The target was gluconokinase from cyanobacteria (Cyanophyceae), an enzyme that phosphorylates gluconate. The site was the exposed face of a helix, together with neighbouring residues from a strand, a loop and another helical segment. The binder was a 123-residue nanobody. All structures and binding effects described here were computed, and none were measured.

Target sequence: MIIIVLGVAGSGKSTIAKALADANHCQYIDADDFHSDANKAKISEGKPLTDEDRRPWLETLHALIRHWLDTNQTTVLACSALKYRYRLALSDNDPAVKFVYLKGSYALIAKRLRERQAHFAKVDLLKSQFETLEEPTPDEAIQIDIDIETDVDSIVRDINAAI

Starting nanobody: EVQLLESGGGEVQPGGSLRLSCAASGFTFSNDFMSWYRQAPGKQREWVSTIVDDGGTAYAESVKGRFTISRDNAKNTLYLQMSSLRAEDTAVYYCAKIERYRLTVTKKSKTYWGQGTLVTVKP

Predicted complex (target, then binder):
Amino acid sequence: MIIIVLGVAGSGKSTIAKALADANHCQYIDADDFHSDANKAKISEGKPLTDEDRRPWLETLHALIRHWLDTNQTTVLACSALKYRYRLALSDNDPAVKFVYLKGSYALIAKRLRERQAHFAKVDLLKSQFETLEEPTPDEAIQIDIDIETDVDSIVRDINAAI
Amino acid sequence: EVQLLESGGGEVQPGGSLRLSCAASGFTFSNDFMSWYRQAPGKQREWVSTIVDDGGTAYAESVKGRFTISRDNAKNTLYLQMSSLRAEDTAVYYCAKIERYRLTVTKKSKTYWGQGTLVTVKP
């Protein structure tokens, strides 16, 4: 089974994904680690990626997801996956791929980023990500509203109950 | 015929370093994803690190900052530089090749494994 934790930058994807992987005794992967050096440079400068920038990255993640499914490696993947097309490229409609959406308001997430002393470029990237975001429906993803629930252990418990 | 041959395993003291190599043949090495896995006695095989064809790398949390994966496409060789070794790093280390997908049609991946090389970190 593959669990993809998605949301905008600062939504807590890595924190929740790591805690979820620990609770399930499985591997945790940060999808951003598989970006090309060119894409990583764009991200660090706060520049948005284009669909063409993402294509090789999505192909890489898809191949890894298929490999982990075929080798029975339960995996929690932190990935923004903001558009429906990206999520489809990752899952290929396989029911063994589950999505968890960390839903948060712009105001909450912008506050979290500022409190972590994030650079202005990261806050500008957040606005771009909200503009790009095509919210998954409840049919597509387990919904976690981080404006309501902020406790990591409670969120992990809710995810585990729903998967 | 895909062939993967690991080498460089051995005994080392805690805090020591080893460099593992994996010689690859029978495929276009530069196009494929390469991984290291390990299996400790009595445990399931676990993922250690992956390097993809454009140089992207990822690591298991237990080895981040201590292990470095690299590849030399001219020599068809995958490497794992291990440093600050600990007792829990004792395992048989496996090289793996993962076929690159095209997103148009592929329902199954194929993974090729080497025979493994033993790394023992002495108490």

Numbering runs sequentially along each chain and follows no antibody scheme. In the starting model, binder Tyr37, Ile98, Ser109 and Thr111 gathered around target His67, while binder Thr50, Val52 and Ala58, all in CDR2, lay against target Phe34. Mutations were always made in the running best, initially this starting nanobody.

With Ala58Val, Tyr101Phe and Thr106Ile in place, the first design was predicted to bind more loosely. Binder Ala58 had touched target Phe34, and in CDR3, Tyr101 had rested on target Ala63 while Thr106 grazed target His62. A branched side chain beside the target's phenyl ring, or the missing tyrosine hydroxyl, may have been costly, but the model gave no reliable pose to check.

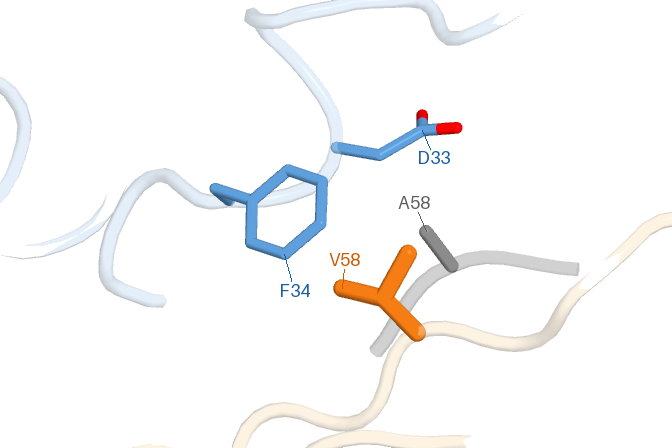
Ala58Val is shown near target Asp33 and Phe34, with the old side chain gray, the new one orange and target residues blue. In every panel, a dashed line is a polar contact in that particular model; the text follows the consensus of the predictions, so the two can differ.

The predicted grip of the Ala58Leu, Ile98His and Thr111Leu design was far looser than before. Binder Ile98 and Thr111 had both lain against target His67, the threonine also hydrogen bonding to it. A leucine side chain cannot make that bond, which suggested one cause, although the new arrangement was uncertain.

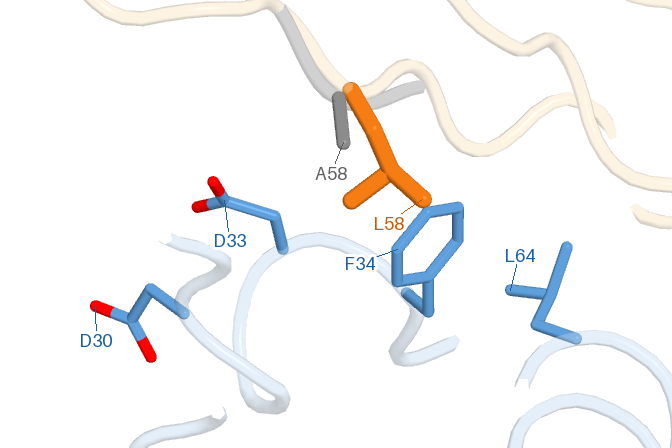
Ala58Leu is laid onto the earlier pose, near target Asp33, Phe34 and Leu64.

In the calculations, Phe33Asp, Ile98Val and Lys108Ala were predicted to weaken binding. Phe33, in the binder's CDR1, had covered target Thr60 and Ala63, whereas binder Lys108 had only brushed target Asp70. No dependable pose emerged. Placing a charge on that uncharged patch, or shortening the side chain against target His67, could each have hurt.

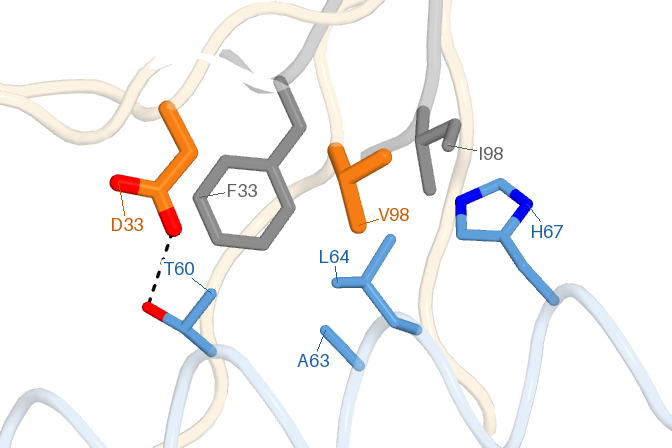
Phe33Asp and Ile98Val appear with target Thr60, Ala63, Leu64 and His67.

Ile98Thr, Lys107Tyr and Ser109Arg yielded a design expected to grip much less firmly than the running best. Binder Lys107 had lacked a steady partner, but Ser109 had hydrogen bonded to target Asp70. Arginine might seem a natural match for aspartate, yet its length may have suited the space poorly, and threonine offered target His67 less nonpolar surface. The complex was too uncertain to test either idea.

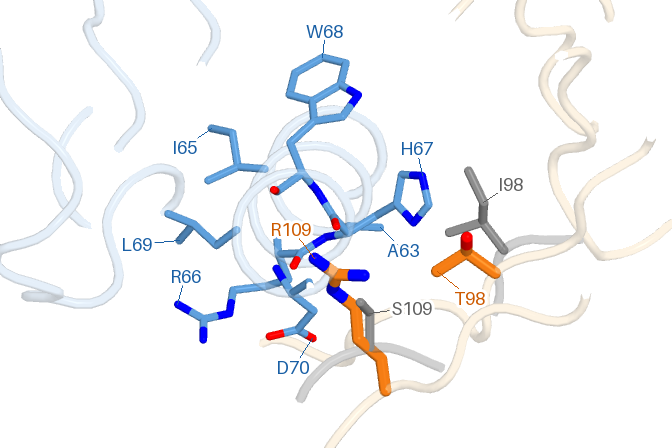
Ser109Arg and Ile98Thr are laid onto the earlier pose, around target Arg66, His67 and Asp70.

Once Phe33Arg, Glu99Asp and Ser109Ala were introduced, modelled binding became far looser, with no trustworthy pose. Binder Glu99 had scarcely reached target Ala63, so the likelier losses were the aromatic cover over target Thr60 and Ala63 and the serine hydroxyl beside target Asp70.

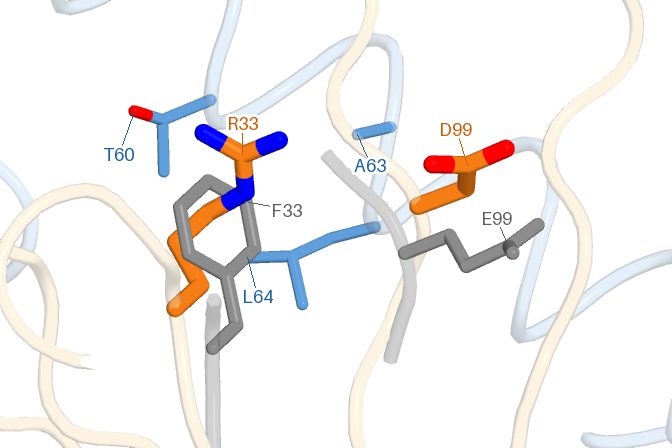
Phe33Arg and Glu99Asp are shown with target Thr60, Ala63 and Leu64.

The design carrying Val52Leu, Arg100Met and Thr111Tyr had a much looser computed grip. Binder Val52 had contacted target Phe34 and Thr60, Arg100 had skimmed target Glu59, and Thr111 had bonded to target His67. Enlarging the valine and threonine may have crowded the interface, though the binder could not be placed reliably. The starting nanobody remained the running best.

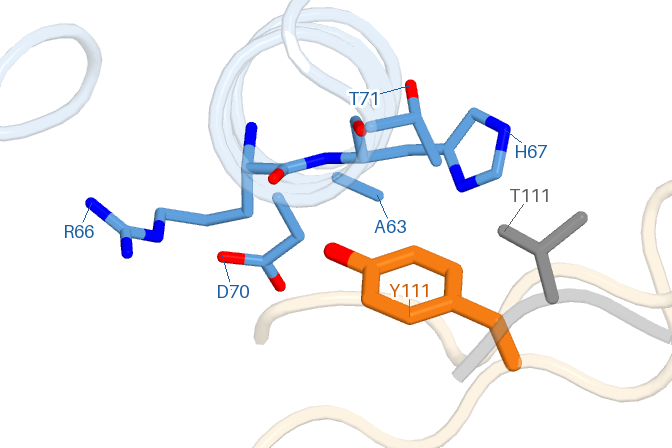
Thr111Tyr is shown among target Arg66, His67, Asp70 and Thr71.

Ile98Phe, Tyr101Met and Ser109His, all in CDR3, were predicted to strengthen binding greatly. Where isoleucine had touched only target His67, binder Phe98 spread across target Ala63, Leu64 and His67. The flexible Met101 kept the contact with target Ala63 and added His62 and Arg66. Binder His109 gave up the serine's hydrogen bonds but lay against target Arg66, His67 and Asp70.

Elsewhere, binder Arg100 gained hydrogen bonds to target Thr60 and the Pro56 backbone, and binder Tyr37 reached target Thr71, while CDR2 lost some contact. Broader packing along the helix probably explained the gain, though no single mutation could be credited. This design became the running best.

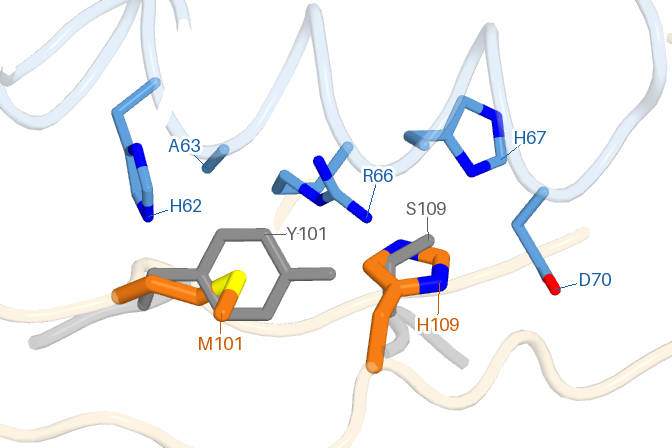
Ser109His and Tyr101Met appear with target His62, Ala63, Arg66, His67 and Asp70.

Met101Leu, Leu103Asp and His109Thr gave a design predicted to hold less firmly than the new running best. Binder Leu103 had nestled against target Leu58, Glu59, His62 and Ala89. Aspartate made no lasting contact there, perhaps because it was less hydrophobic and repelled by the glutamate. Binder Leu101 also disengaged, and Thr109 made only a backbone hydrogen bond with target Asp70.

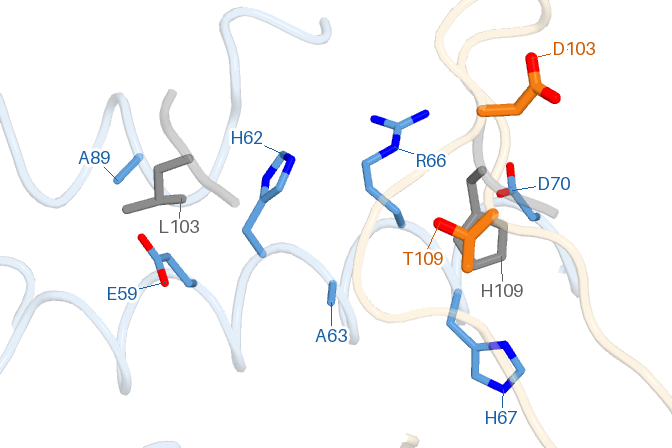
His109Thr and Leu103Asp are shown with target residues including Glu59, His62, Asp70 and Ala89.

With Ala58Phe and Met101Leu, the nanobody was expected to bind more loosely. Binder Phe58 reached target Thr60 as well as Phe34, but Leu101 lost methionine's contact with target Ala63, possibly because a branched chain fitted less well. Binder Phe33, Trp47 and Val52 lost their respective contacts with target Thr60, Gln27 and Phe34. The design was set aside.

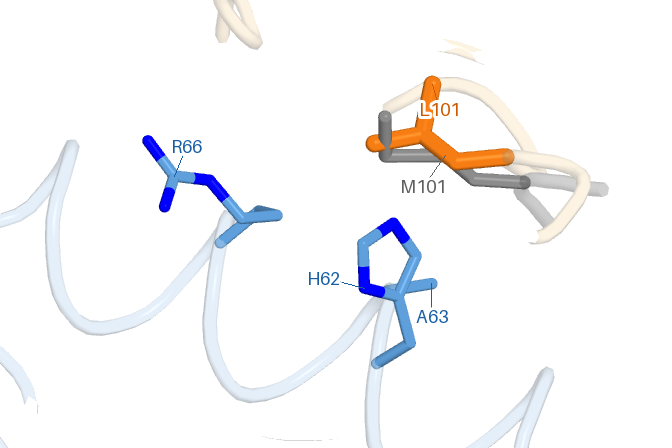
Met101Leu is shown beside target His62, Ala63 and Arg66.

The modelled grip of the Phe29Val, Ala58Phe and Arg100Tyr design was tighter than before, making it the running best. Binder position 29 had no steady contact in either form. The pose shifted, and Phe58 covered target Phe34, Thr60 and Leu64, a largely nonpolar patch suited to a ring. Binder Arg100 had formed a salt bridge with target Glu59 and hydrogen bonds to target Pro56 and Thr60. Tyrosine instead hydrogen bonded to target His62 and rested on it and Ala63.

Binder Ser35 also gained a hydrogen bond to target His67, and binder Lys64 paired with target Asp33, although binder Glu61 brought a like charge close by. Since Ala58Phe had also appeared in the previous design, its value seemed to depend on the accompanying mutations.

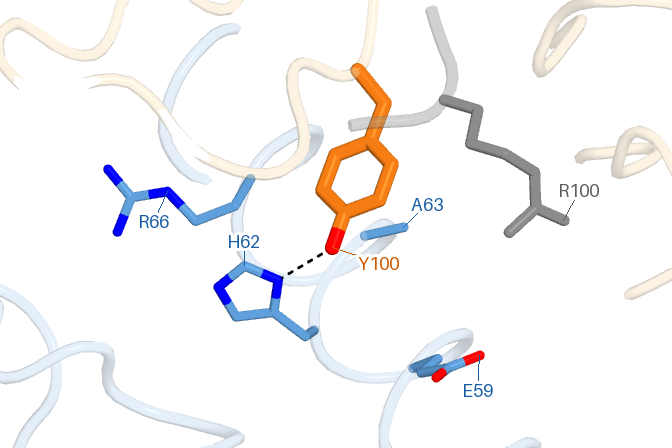
Arg100Tyr is shown near target Glu59, His62, Ala63 and Arg66, with the old binder laid onto the new pose.

Phe33Ile and His109Tyr were computed to strengthen binding, and both were carried forward. Their own contacts did little to explain this: Ile33 only grazed target Ala63, where phenylalanine had packed, and Tyr109 leaned on target Arg66 as histidine had. The benefit may have been indirect, because new hydrogen bonds joined binder Tyr100 to target Glu59 and binder Arg102 to the backbone of target Ala89.

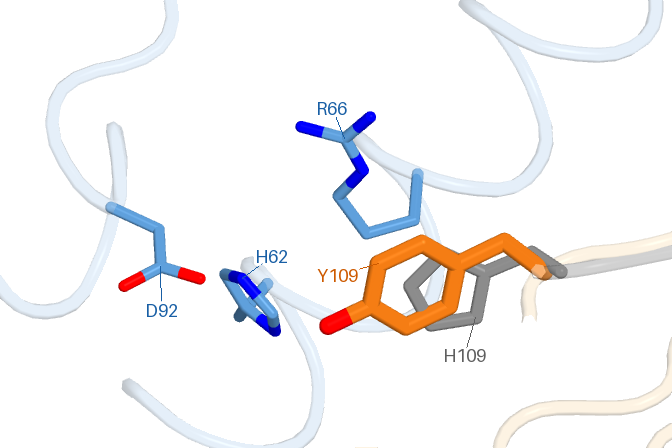
His109Tyr appears with target His62, Arg66 and Asp92.

Thr50Met and Tyr100Leu yielded a design predicted to grip far less firmly than the running best. Binder Thr50 had sat against target Leu64, where methionine may have been too long. Leucine could not reproduce the tyrosine's hydrogen bonds to target Glu59 and His62. Without a credible pose, both explanations remained inferences.

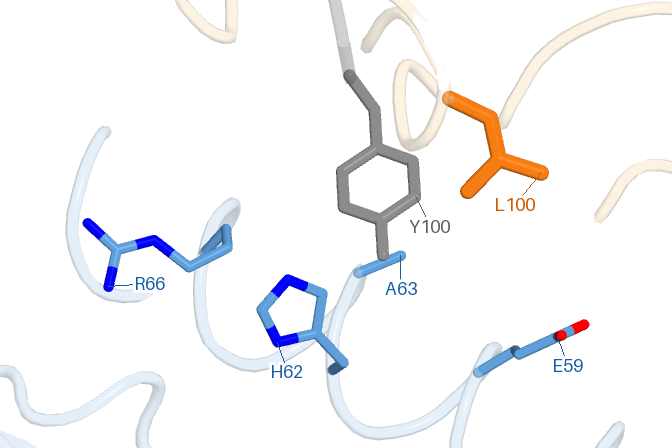
Tyr100Leu is shown with target Glu59, His62, Ala63 and Arg66.

After Tyr100Leu, Tyr109Val and Thr111Asn, predicted binding was much looser and the geometry unresolved. Besides removing the tyrosine at target His62, this design took away the ring against target Arg66. Binder Thr111 had hydrogen bonded to target His67 and Asp70 and touched Thr71, and asparagine, though polar, may have had the wrong shape to do likewise.

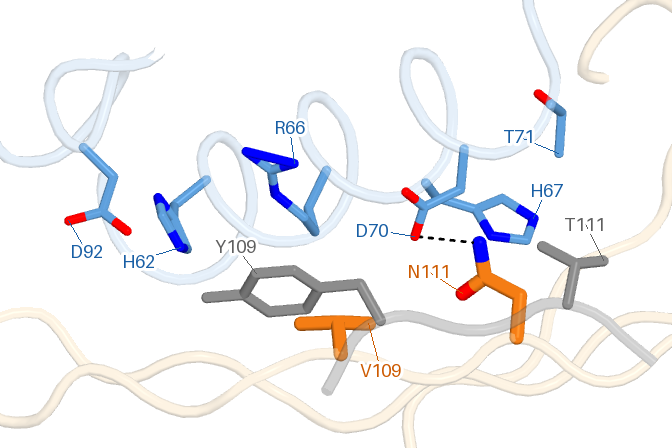
Thr111Asn and Tyr109Val appear with target residues including Arg66, His67, Asp70 and Thr71.

The expected grip of the Phe98Tyr, Lys107Phe and Tyr109Arg design was far looser than that of the running best. Binder Phe98 had by then settled against target Arg66, His67 and Asp70, and binder Lys107 had formed a salt bridge with target Asp92. The new pose was doubtful, but burying a hydroxyl, losing that bridge and putting a positive charge beside target Arg66 were all plausible costs.

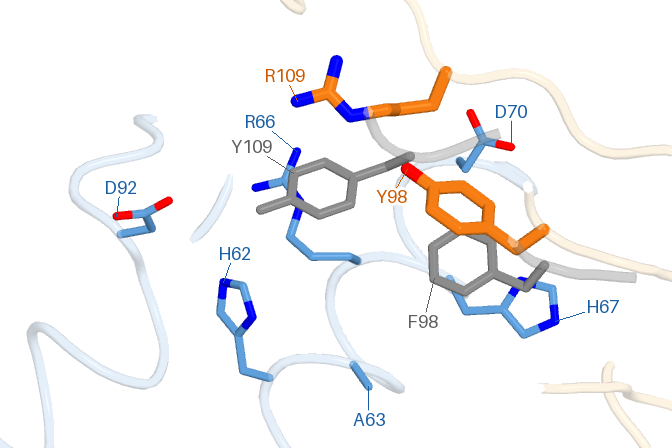
Phe98Tyr and Tyr109Arg are laid onto the earlier pose, near target Arg66, His67, Asp70 and Asp92.

Ser35Gln, Phe98His and Arg102Ser were predicted to weaken binding sharply, and no convincing placement was found. Glutamine may have been too large where binder Ser35 had bonded to target His67, and histidine made the ring at binder position 98 more polar. Serine also lacked the charge and reach with which Arg102 had engaged target Glu59, His62 and Ala89.

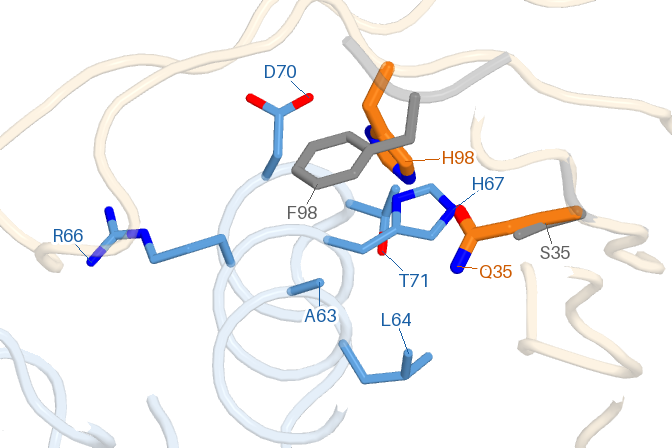
Phe98His and Ser35Gln are laid onto the earlier pose, around target Leu64, Arg66, His67 and Asp70.

The best design overall carried Phe29Val, Phe33Ile, Ala58Phe, Ile98Phe, Arg100Tyr, Tyr101Met and Ser109Tyr. It was predicted to bind far more tightly than the start, with a confidently modelled interface.

Final nanobody: EVQLLESGGGEVQPGGSLRLSCAASGFTVSNDIMSWYRQAPGKQREWVSTIVDDGGTFYAESVKGRFTISRDNAKNTLYLQMSSLRAEDTAVYYCAKFEYMRLTVTKKYKTYWGQGTLVTVKP

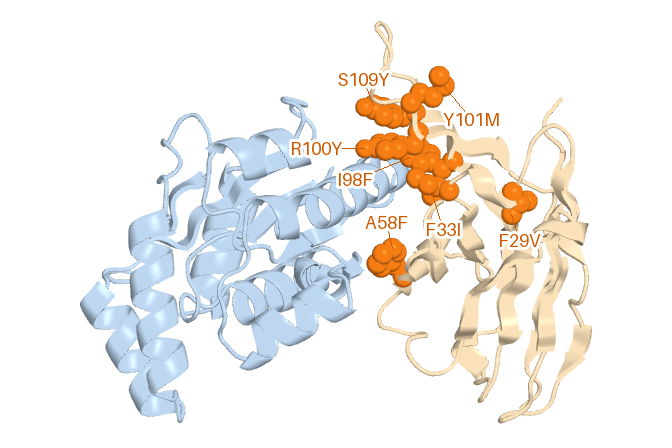
The final complex shows the target in pale blue and the binder in pale orange, with side chains that differ from the start as orange spheres.

The predictions favoured aromatic side chains along the target helix: binder Phe98 against target His67, Tyr109 against target Arg66, and Tyr100 hydrogen bonding to target Glu59 and His62. Beside them, binder Phe58 and framework Trp47 covered the nonpolar surface around target Phe34, Ile29 and Leu64. Hydroxyl groups supplied polar anchors, with the small binder residues Ser35 and Thr111 at target His67 and binder Tyr37 at target Thr71. The binder's positive Lys64, Arg102 and Lys107 met target Asp33, Glu59 and Asp92, respectively.

The predictions disfavoured designs with a charge at binder position 33, aspartate at 103, leucine at 100 or 101, arginine at 109, a more polar residue at 98, or larger side chains at 35, 50 and 111. Because every design changed several residues together, these preferences applied to combinations and remained tentative for any single position.